User: A tryptophan lies among phenylalanines and a methionine on a helical face of my target, a YbgA family protein from an unclassified Treponema.

The target sequence, possibly a single domain, is: MNTQKKAAQKLWAENKYLVLSKSQKIYKEIREYLKKDTANPDELKLLIDNALKLDENKSEIINTLQHIWGYFKNSADEDEKTHFFYLMSRYKENKIDQNEVLSYLSTLLKKYPNKYLEASTIFNQHTPTQSIGVCCSHKVVAVGFNTFVTTQSVGVLNPPHE

The starting 83-residue minibinder is: MSEIERKYRKYSRELAAFEKEVKESSLSEEDKRIALTILGNARENLELAAKSTDPKKIRAHLNSARFWLMGAEAFFKLAKKTQ

The predicted pose of the binder on its target:
Amino acid sequence: MNTQKKAAQKLWAENKYLVLSKSQKIYKEIREYLKKDTANPDELKLLIDNALKLDENKSEIINTLQHIWGYFKNSADEDEKTHFFYLMSRYKENKIDQNEVLSYLSTLLKKYPNKYLEASTIFNQHTPTQSIGVCCSHKVVAVGFNTFVTTQSVGVLNPPHE
Amino acid sequence: MSEIERKYRKYSRELAAFEKEVKESSLSEEDKRIALTILGNARENLELAAKSTDPKKIRAHLNSARFWLMGAEAFFKLAKKTQ
Repeated sequence: MNTQKKAAQKLWAENKYLVLSKSQKIYKEIREYLKKDTANPDELKLLIDNALKLDENKSEIINTLQHIWGYFKNSADEDEKTHFFYLMSRYKENKIDQNEVLSYLSTLLKKYPNKYLEASTIFNQHTPTQSIGVCCSHKVVAVGFNTFVTTQSVGVLNPPHE
Repeated sequence: MSEIERKYRKYSRELAAFEKEVKESSLSEEDKRIALTILGNARENLELAAKSTDPKKIRAHLNSARFWLMGAEAFFKLAKKTQ
């Protein structure tokens, strides 16, 4: 495999979940592109950047988060599974943004390391753009958070002010 | 019966049984709402699977339905344990 195509494949491995979260269609188009012997990282970067310009698509993001969860489903304990699915339901209800779910998955990634996911740029996204007049991003939902905290005798979890 | 049809029937039965179990439970109203929302996502995927004729799309929707069913099971099990 030539150096240019190898570099393109490395760039793809790092960005494929971010692209998938924007468009499954573009994800598939890039996979077809990478079959070509002429595939190179500069051209791939343009294809990735075009995907990243797309507006947030809730169904694509849910599909992507479902795929990422696959790395944790056999390692996560029941409290962690419950919290993940609670956050997913809140995201689908428009009560939190995708970065709250990704932040939680990042905490799972620290507890259950995976080098492939650690290289993925989907975990490096900024806090969602805020309009003027919105003073803070999402918080952990108090009802779900309070339920989780009140079921644990040792107080391992976040303080109630969150 | 095909693998697709077996999974569709299995997940549909599990969904219906689980929705009934949640509604009849002594869980708080908030916990019931969360569990039924998760199960609603499974139902949506089963409905999409039933509408599709493309086997790849059907399998994807069945996989998503299973994902949401497993999530509801984890949530309900923990909520029951702690009530």

How do they meet?

Model: All structures and outcomes here are computed predictions, untested by experiment. On binder helix 3, Phe67 rests against that tryptophan, target Trp69, along with Gln66, Phe84, Phe85 and Met88. Farther along, the same helix covers target Thr82. Binder helix 2 meets target Tyr86, Lys92 and Glu93.

User: What does Asn41Asp/Ala74Glu/Lys77Arg do to the binder? Asn41 hydrogen-bonds to target Lys92, the Ala74 backbone bonds to target Thr82, and Lys77 grazes target Glu78.

Model: Predicted affinity falls sharply, and no reliable binding arrangement emerges. Glu74 may be repelled by target Glu78, though any of the three mutations could contribute.

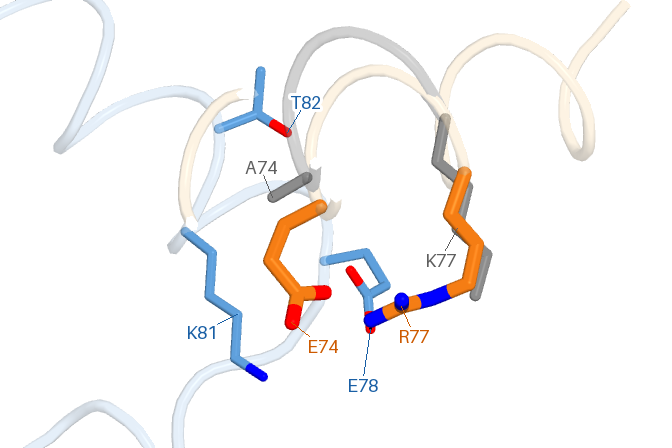
Ala74Glu and Lys77Arg appear near target Glu78, Lys81 and Thr82, with old side chains gray, new ones orange and target residues blue. The close-ups each come from a single predicted structure, whose polar contacts are dashed; some don't hold up in repeat predictions, and the text doesn't count them.

User: And Thr37Tyr/Phe67Ile? Thr37, on helix 2, hydrogen-bonds to target Glu93, and Phe67 fills the patch around target Trp69.

Model: This candidate scores far below the start and cannot be placed with confidence. Isoleucine probably covers the patch less well than a flat ring, and tyrosine may crowd position 37.

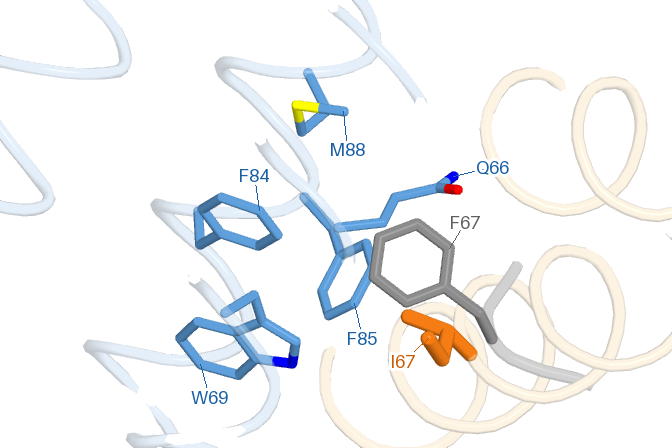
Phe67Ile is shown with target Gln66, Trp69, Phe84, Phe85 and Met88.

User: What about Phe67Arg/Ala74Tyr, changing that same ring and the alanine beside target Thr82?

Model: It is predicted to weaken binding greatly, leaving the docking uncertain. Putting a charge into a hydrophobic patch is likely costly, and tyrosine may be too large for position 74.

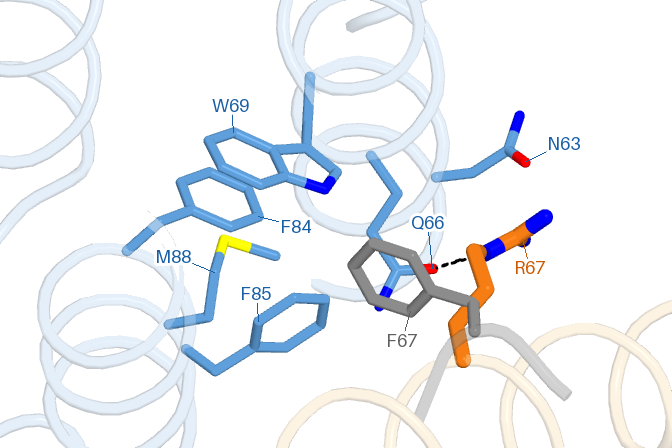
Phe67Arg is shown among target Asn63, Gln66, Trp69, Phe84, Phe85 and Met88.

User: How does Ile38Met/Ala60Gln/Ala74Val fare? Ile38 only brushes target Phe85 and Ser89, Ala60 has no stable partner, and Ala74 bonds to target Thr82.

Model: Predicted affinity rises greatly, making this the current lead. Met38 reaches from helix 2 onto target Phe85 and Ser89, Gln60 hydrogen-bonds to target Asn63, and Val74 lies against target Lys81 and Thr82. Binder Lys81 gains a salt bridge to target Glu78, binder Trp68 trades target Phe85 for Ser89, and binder Asn41 loses its hydrogen bond. The new side chains plausibly fill gaps, but their contributions cannot be separated.

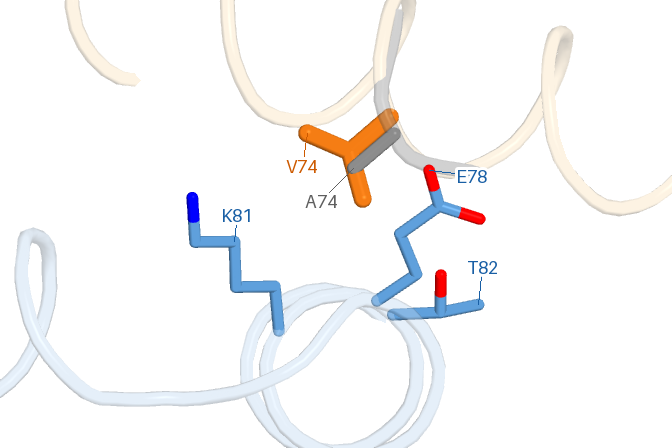
Ala74Val is shown beside target Glu78, Lys81 and Thr82.

User: From that lead, what about Glu44Asp/Val74Ile/Leu78Lys? Glu44 forms a salt bridge with target Lys92, Val74 touches target Lys81 and Thr82, and Leu78 touches target Asp79 and Thr82.

Model: It scores about level with the current lead, which stays. Ile74 adds contact with target Phe85, Lys78 pairs with target Asp79, and binder Asn41 regains its hydrogen bond, but the shorter Asp44 hardly reaches target Lys92. Gains and losses may cancel.

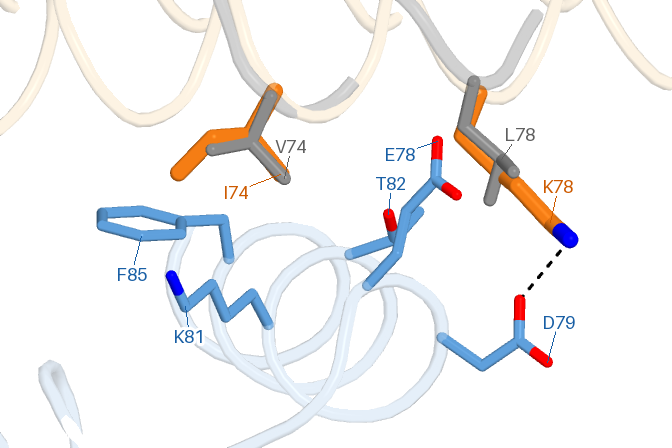
Val74Ile and Leu78Lys are shown with target Glu78, Asp79, Lys81, Thr82 and Phe85.

User: And Ile34Gln/Glu44Leu/Phe75Ile? These binder residues meet target Tyr86, Lys92 and Thr82, respectively.

Model: The set is computed to be strongly unfavorable. Gln34 leaves target Tyr86, which Ile75 now touches instead of Thr82, and Leu44 finds no lasting partner. Binder Lys81 also loses its salt bridge. Giving up both hydrophobic packing and charge pairing probably explains the drop.

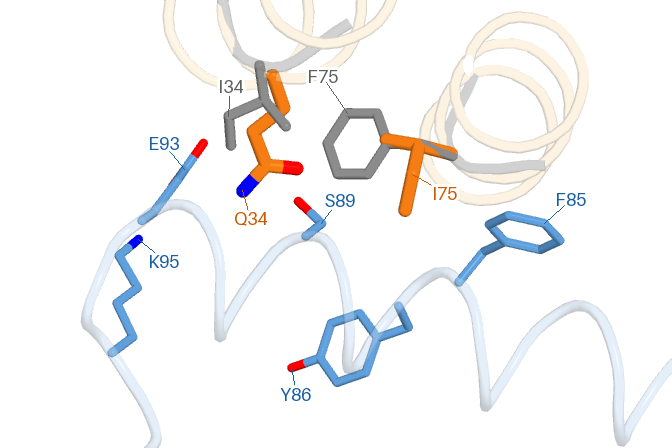
Phe75Ile and Ile34Gln are shown near target Phe85, Tyr86, Ser89 and Glu93, with the old binder laid onto the new pose.

User: What happens with Met38His/Asn41Tyr/Ser64Tyr? Met38 covers target Phe85 and Ser89, Asn41 leans on target Lys92, and Ser64 hydrogen-bonds to target Gln66.

Model: Predicted affinity falls steeply. His38 bonds to the backbone of target Phe85, Tyr41 bonds to target Glu93, and Tyr64 touches target Asn63. However, the binder shifts, parting its Arg33 from target Glu93 and its Phe67 from target Trp69. The added rings seem to make contacts at the expense of existing ones.

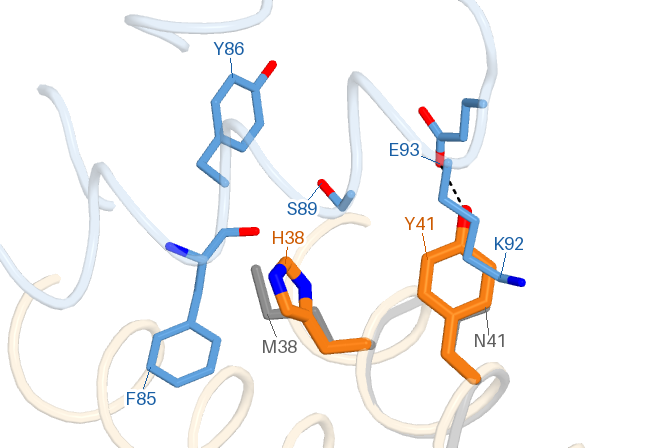
Asn41Tyr and Met38His are shown near target Phe85, Ser89, Lys92 and Glu93, with the old binder superimposed on the new pose.

User: How about Met38Asp/Met70Gly/Lys81His? Met38 rests on target Phe85, Met70 skims that ring, and binder Lys81 pairs with target Glu78.

Model: These mutations are expected to hurt badly, and they yield no dependable complex. Plausibly, aspartate suits the aromatic surface poorly, glycine loosens helix 3, and the mostly neutral histidine forfeits the salt bridge.

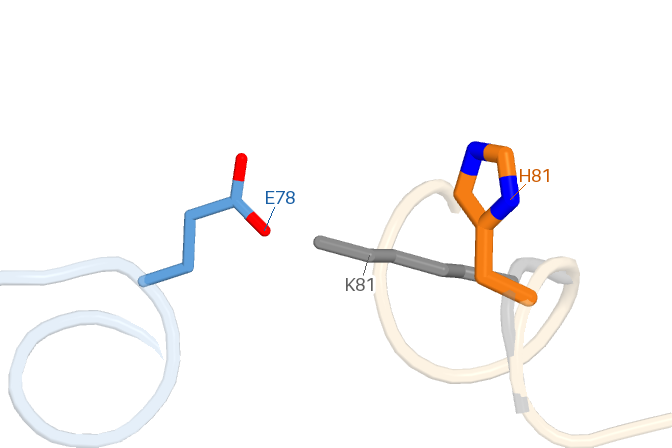
Lys81His is shown beside target Glu78, with the candidate laid onto the earlier pose.

User: What of Gln60Leu/Lys81Arg? Gln60 hydrogen-bonds to target Asn63, and binder Lys81 has that bridge to target Glu78.

Model: The pair scores far below the current lead. Arg81 keeps the bridge, but Leu60 only grazes target Gln24 and Asn63, and the binder shifts. Leucine's inability to replace the hydrogen bond may matter, though the contacts hardly explain so large a drop.

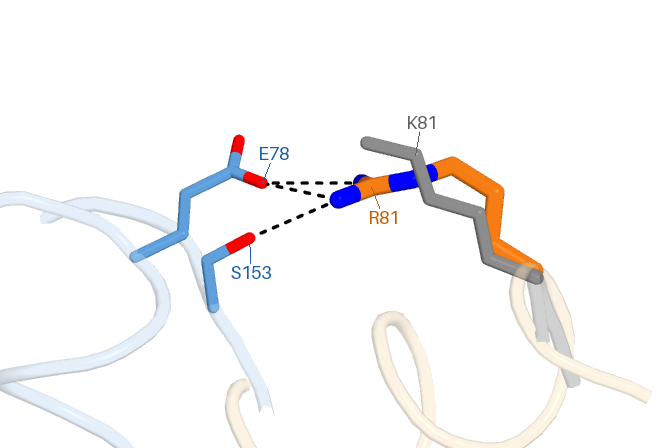
Lys81Arg is shown with target Glu78 and Ser153.

User: And Lys56Glu/Phe75Tyr/Leu78Gln, all on helix 3? Lys56 has no regular partner, Phe75 touches target Thr82, and Leu78 touches target Asp79 and Thr82.

Model: This candidate is predicted to strengthen binding and becomes the current lead. Glu56 forms a salt bridge with target Lys28, Tyr75 spans target Thr82 and Tyr86, and Gln78 hydrogen-bonds to target Asp79. Binder Asn41 also bonds to target Lys92 again, and binder Val74 reaches target Phe85. Together, the mutations appear to match the site's polar rim better.

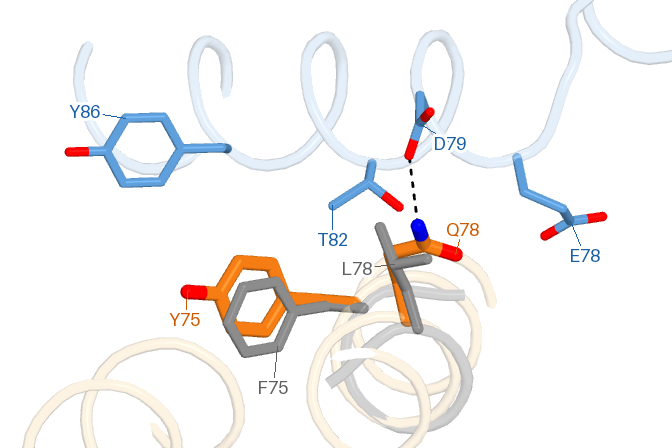
Leu78Gln and Phe75Tyr are shown with target Glu78, Asp79, Thr82 and Tyr86.

User: Building on that, what does Phe67Gln/Met70Ile/Tyr75Phe do? Phe67 occupies the aromatic patch, Met70 brushes target Phe85, and Tyr75 meets target Thr82 and Tyr86.

Model: It is computed to be highly unfavorable. Gln67 retains only target Phe85, Ile70 has no steady contact, and Phe75 scarcely reaches target Thr82. Since earlier leads carry Phe75, lost packing at position 67 is a likelier cause than that reversion.

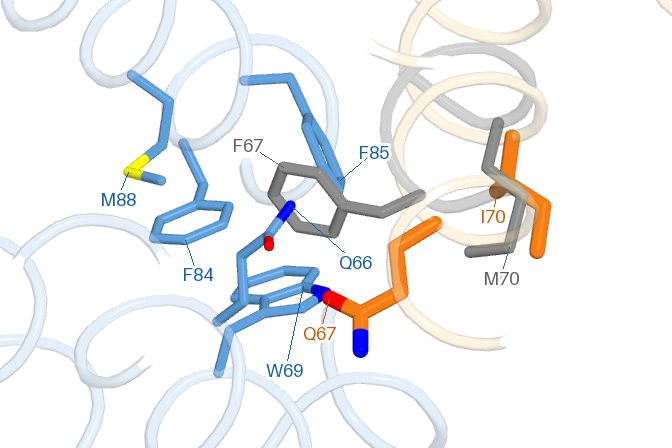
Phe67Gln and Met70Ile are shown against target Gln66, Trp69, Phe84, Phe85 and Met88.

User: What about Phe67Leu/Gln78Phe? Phe67 sits against target Trp69 and its neighbors, while Gln78 bonds to target Asp79.

Model: Predicted affinity falls a long way, with no trustworthy placement. Hydrophobicity alone may be insufficient at position 67, although Phe78 also removes a polar partner for target Asp79.

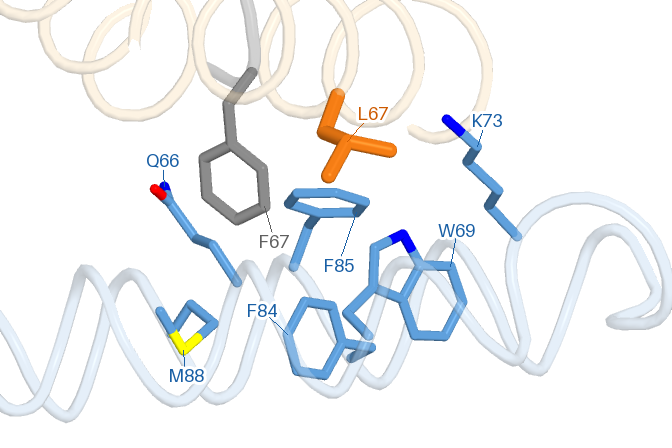
Phe67Leu is shown amid target Gln66, Trp69, Lys73, Phe84, Phe85 and Met88.

User: How does Arg33Leu/Glu56Gln/Gly71Met compare? Arg33 pairs with target Glu93, Glu56 pairs with target Lys28, and Gly71 lightly touches target Phe85.

Model: It scores far below the current lead. The binder docks differently, with Leu33 on target Leu157, Gln56 on target Ser59, and Met71 among target Leu47, Asn50, Phe145 and Phe148. Removing the charge pairs while adding bulk beside target Phe85 probably disfavors the original fit.

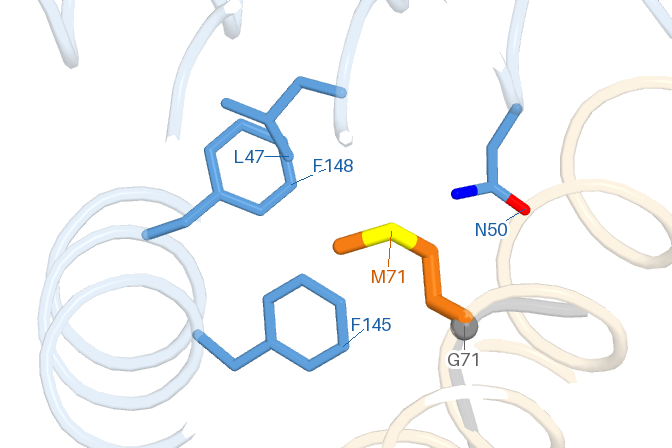
Gly71Met is shown with target Leu47, Asn50, Phe145 and Phe148, the old binder overlaid on the new pose.

User: And Thr37Val/Glu44Met/Gly71Asp? Thr37 touches target Glu93, Glu44 bridges to target Lys92, and Gly71 lies by target Phe85.

Model: This combination is expected to hurt. The binder again settles differently: Val37 meets target Tyr71, Met44 meets target Lys73, and Asp71 pairs with target Lys16 while hydrogen-bonding to target Tyr17, Tyr27 and His67. Both replacements of binder Gly71 accompany relocation, suggesting that the original interface has little room there.

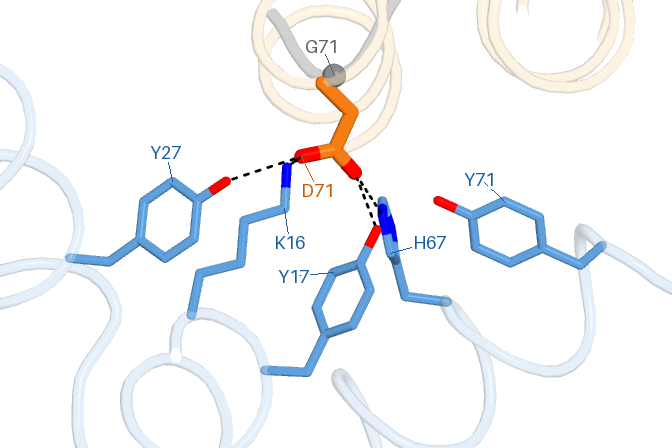
Gly71Asp is shown with target Lys16, Tyr17, Tyr27, His67 and Tyr71, the old binder overlaid on the new pose.

User: What comes of Asn45Asp/Val74Ser? Asn45, on helix 2, has no consistent contact, and Val74 lies against target Lys81, Thr82 and Phe85.

Model: The pair is computed to be favorable and is carried forward as the current lead. Ser74 hydrogen-bonds to both the side chain and backbone of target Thr82 and still touches Phe85. Asp45 remains unpartnered, binder Asn41 loses its hydrogen bond, and binder Tyr75 leaves target Tyr86. A small hydroxyl plausibly suits the target threonine, but a contribution from Asp45 cannot be excluded.

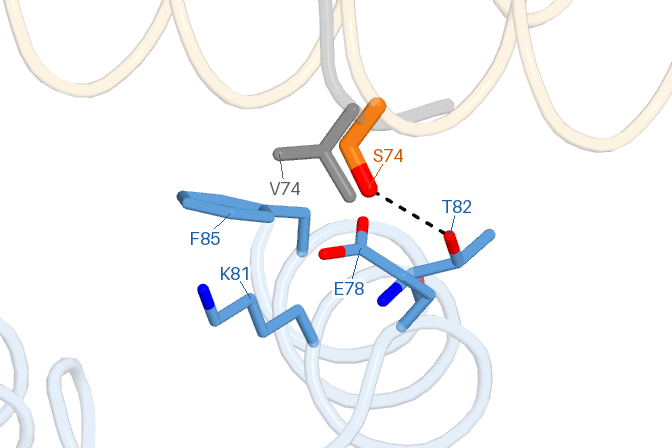
Val74Ser is shown beside target Glu78, Lys81, Thr82 and Phe85.

User: From there, what about Glu19Leu/Ser64Glu/Ser74Met? Glu19, on helix 1, has no stable target contact, Ser64 bonds to target Gln66, and Ser74 bonds to target Thr82.

Model: Binding is predicted to weaken severely, and no convincing arrangement appears. Both serines give way to longer side chains, which may disrupt their close hydrogen bonds.

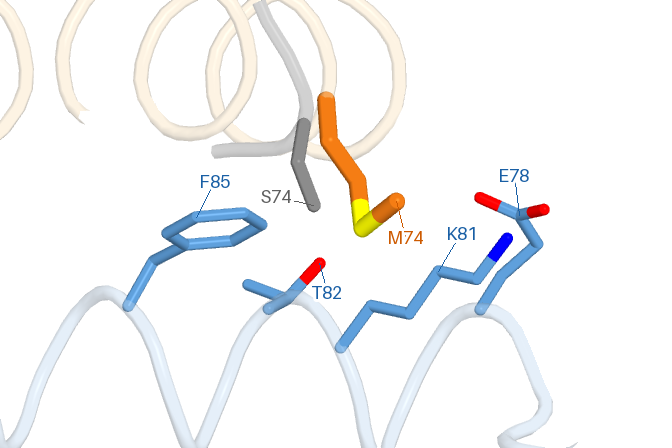
Ser74Met is shown near target Glu78, Lys81, Thr82 and Phe85, with the candidate placed on the earlier pose.

User: And Ser64Glu/Ser74Phe, changing those partners of target Gln66 and Thr82 while leaving helix 1 alone?

Model: This too scores far below the current lead, with its docking unresolved, so such a drop does not require Glu19Leu. Crowding at position 74 is plausible, but the shared Ser64Glu could account for both results.

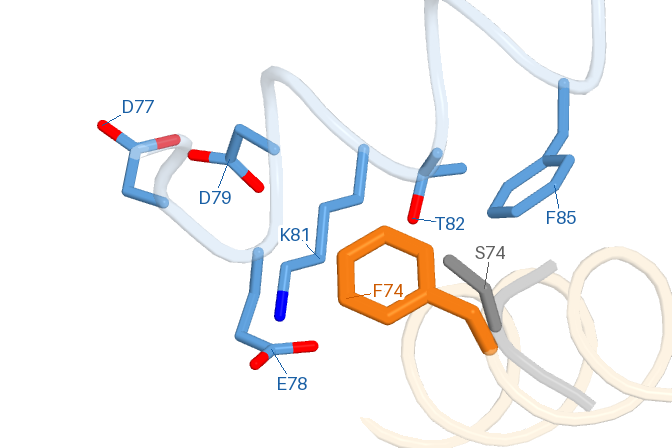
Ser74Phe is shown near target Glu78, Asp79, Lys81, Thr82 and Phe85, with the candidate placed on the earlier pose.

User: Which design comes out best overall?

Model: The one carrying Ile38Met/Asn45Asp/Lys56Glu/Ala60Gln/Ala74Ser/Phe75Tyr/Leu78Gln scores far above the start and has a confidently predicted interface.

Its sequence is: MSEIERKYRKYSRELAAFEKEVKESSLSEEDKRIALTMLGNAREDLELAAKSTDPEKIRQHLNSARFWLMGAESYFKQAKKTQ

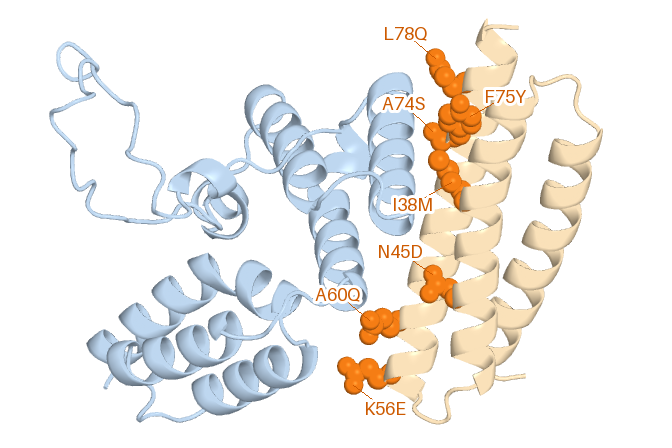
The whole final complex shows the target in pale blue and the binder in pale orange, with side chains that differ from the start as orange spheres.

User: What does this target want from a binder?

Model: The predictions favor a hydrophobic center, with binder Phe67 against target Trp69, Phe84, Phe85 and Met88. Around it, binder Trp68 covers target Met88, Ser89 and Lys92, binder Met38 reaches target Phe85, and binder Ile34 meets target Tyr86. Small residues are favored nearby on the binder: Gly71, Ser64 bonding to target Gln66, and Ser74 bonding to target Thr82, although valine and isoleucine also fit at 74. Binder Tyr75 adds packing on that threonine.

At the rim, they favor complementary polar groups. Binder Arg33, Glu44 and Glu56 pair with target Glu93, Lys92 and Lys28, respectively. Binder Gln78 bonds to target Asp79, and binder Gln60 to target Gln24 in the final design, rather than Asn63.

Because the mutations come in groups, these individual preferences are inferences. Still, the predictions argue against replacing the binder's Phe67, enlarging its Gly71 or Ser64, putting long or aromatic side chains at 74, or trading its polar rim contacts for hydrophobic ones.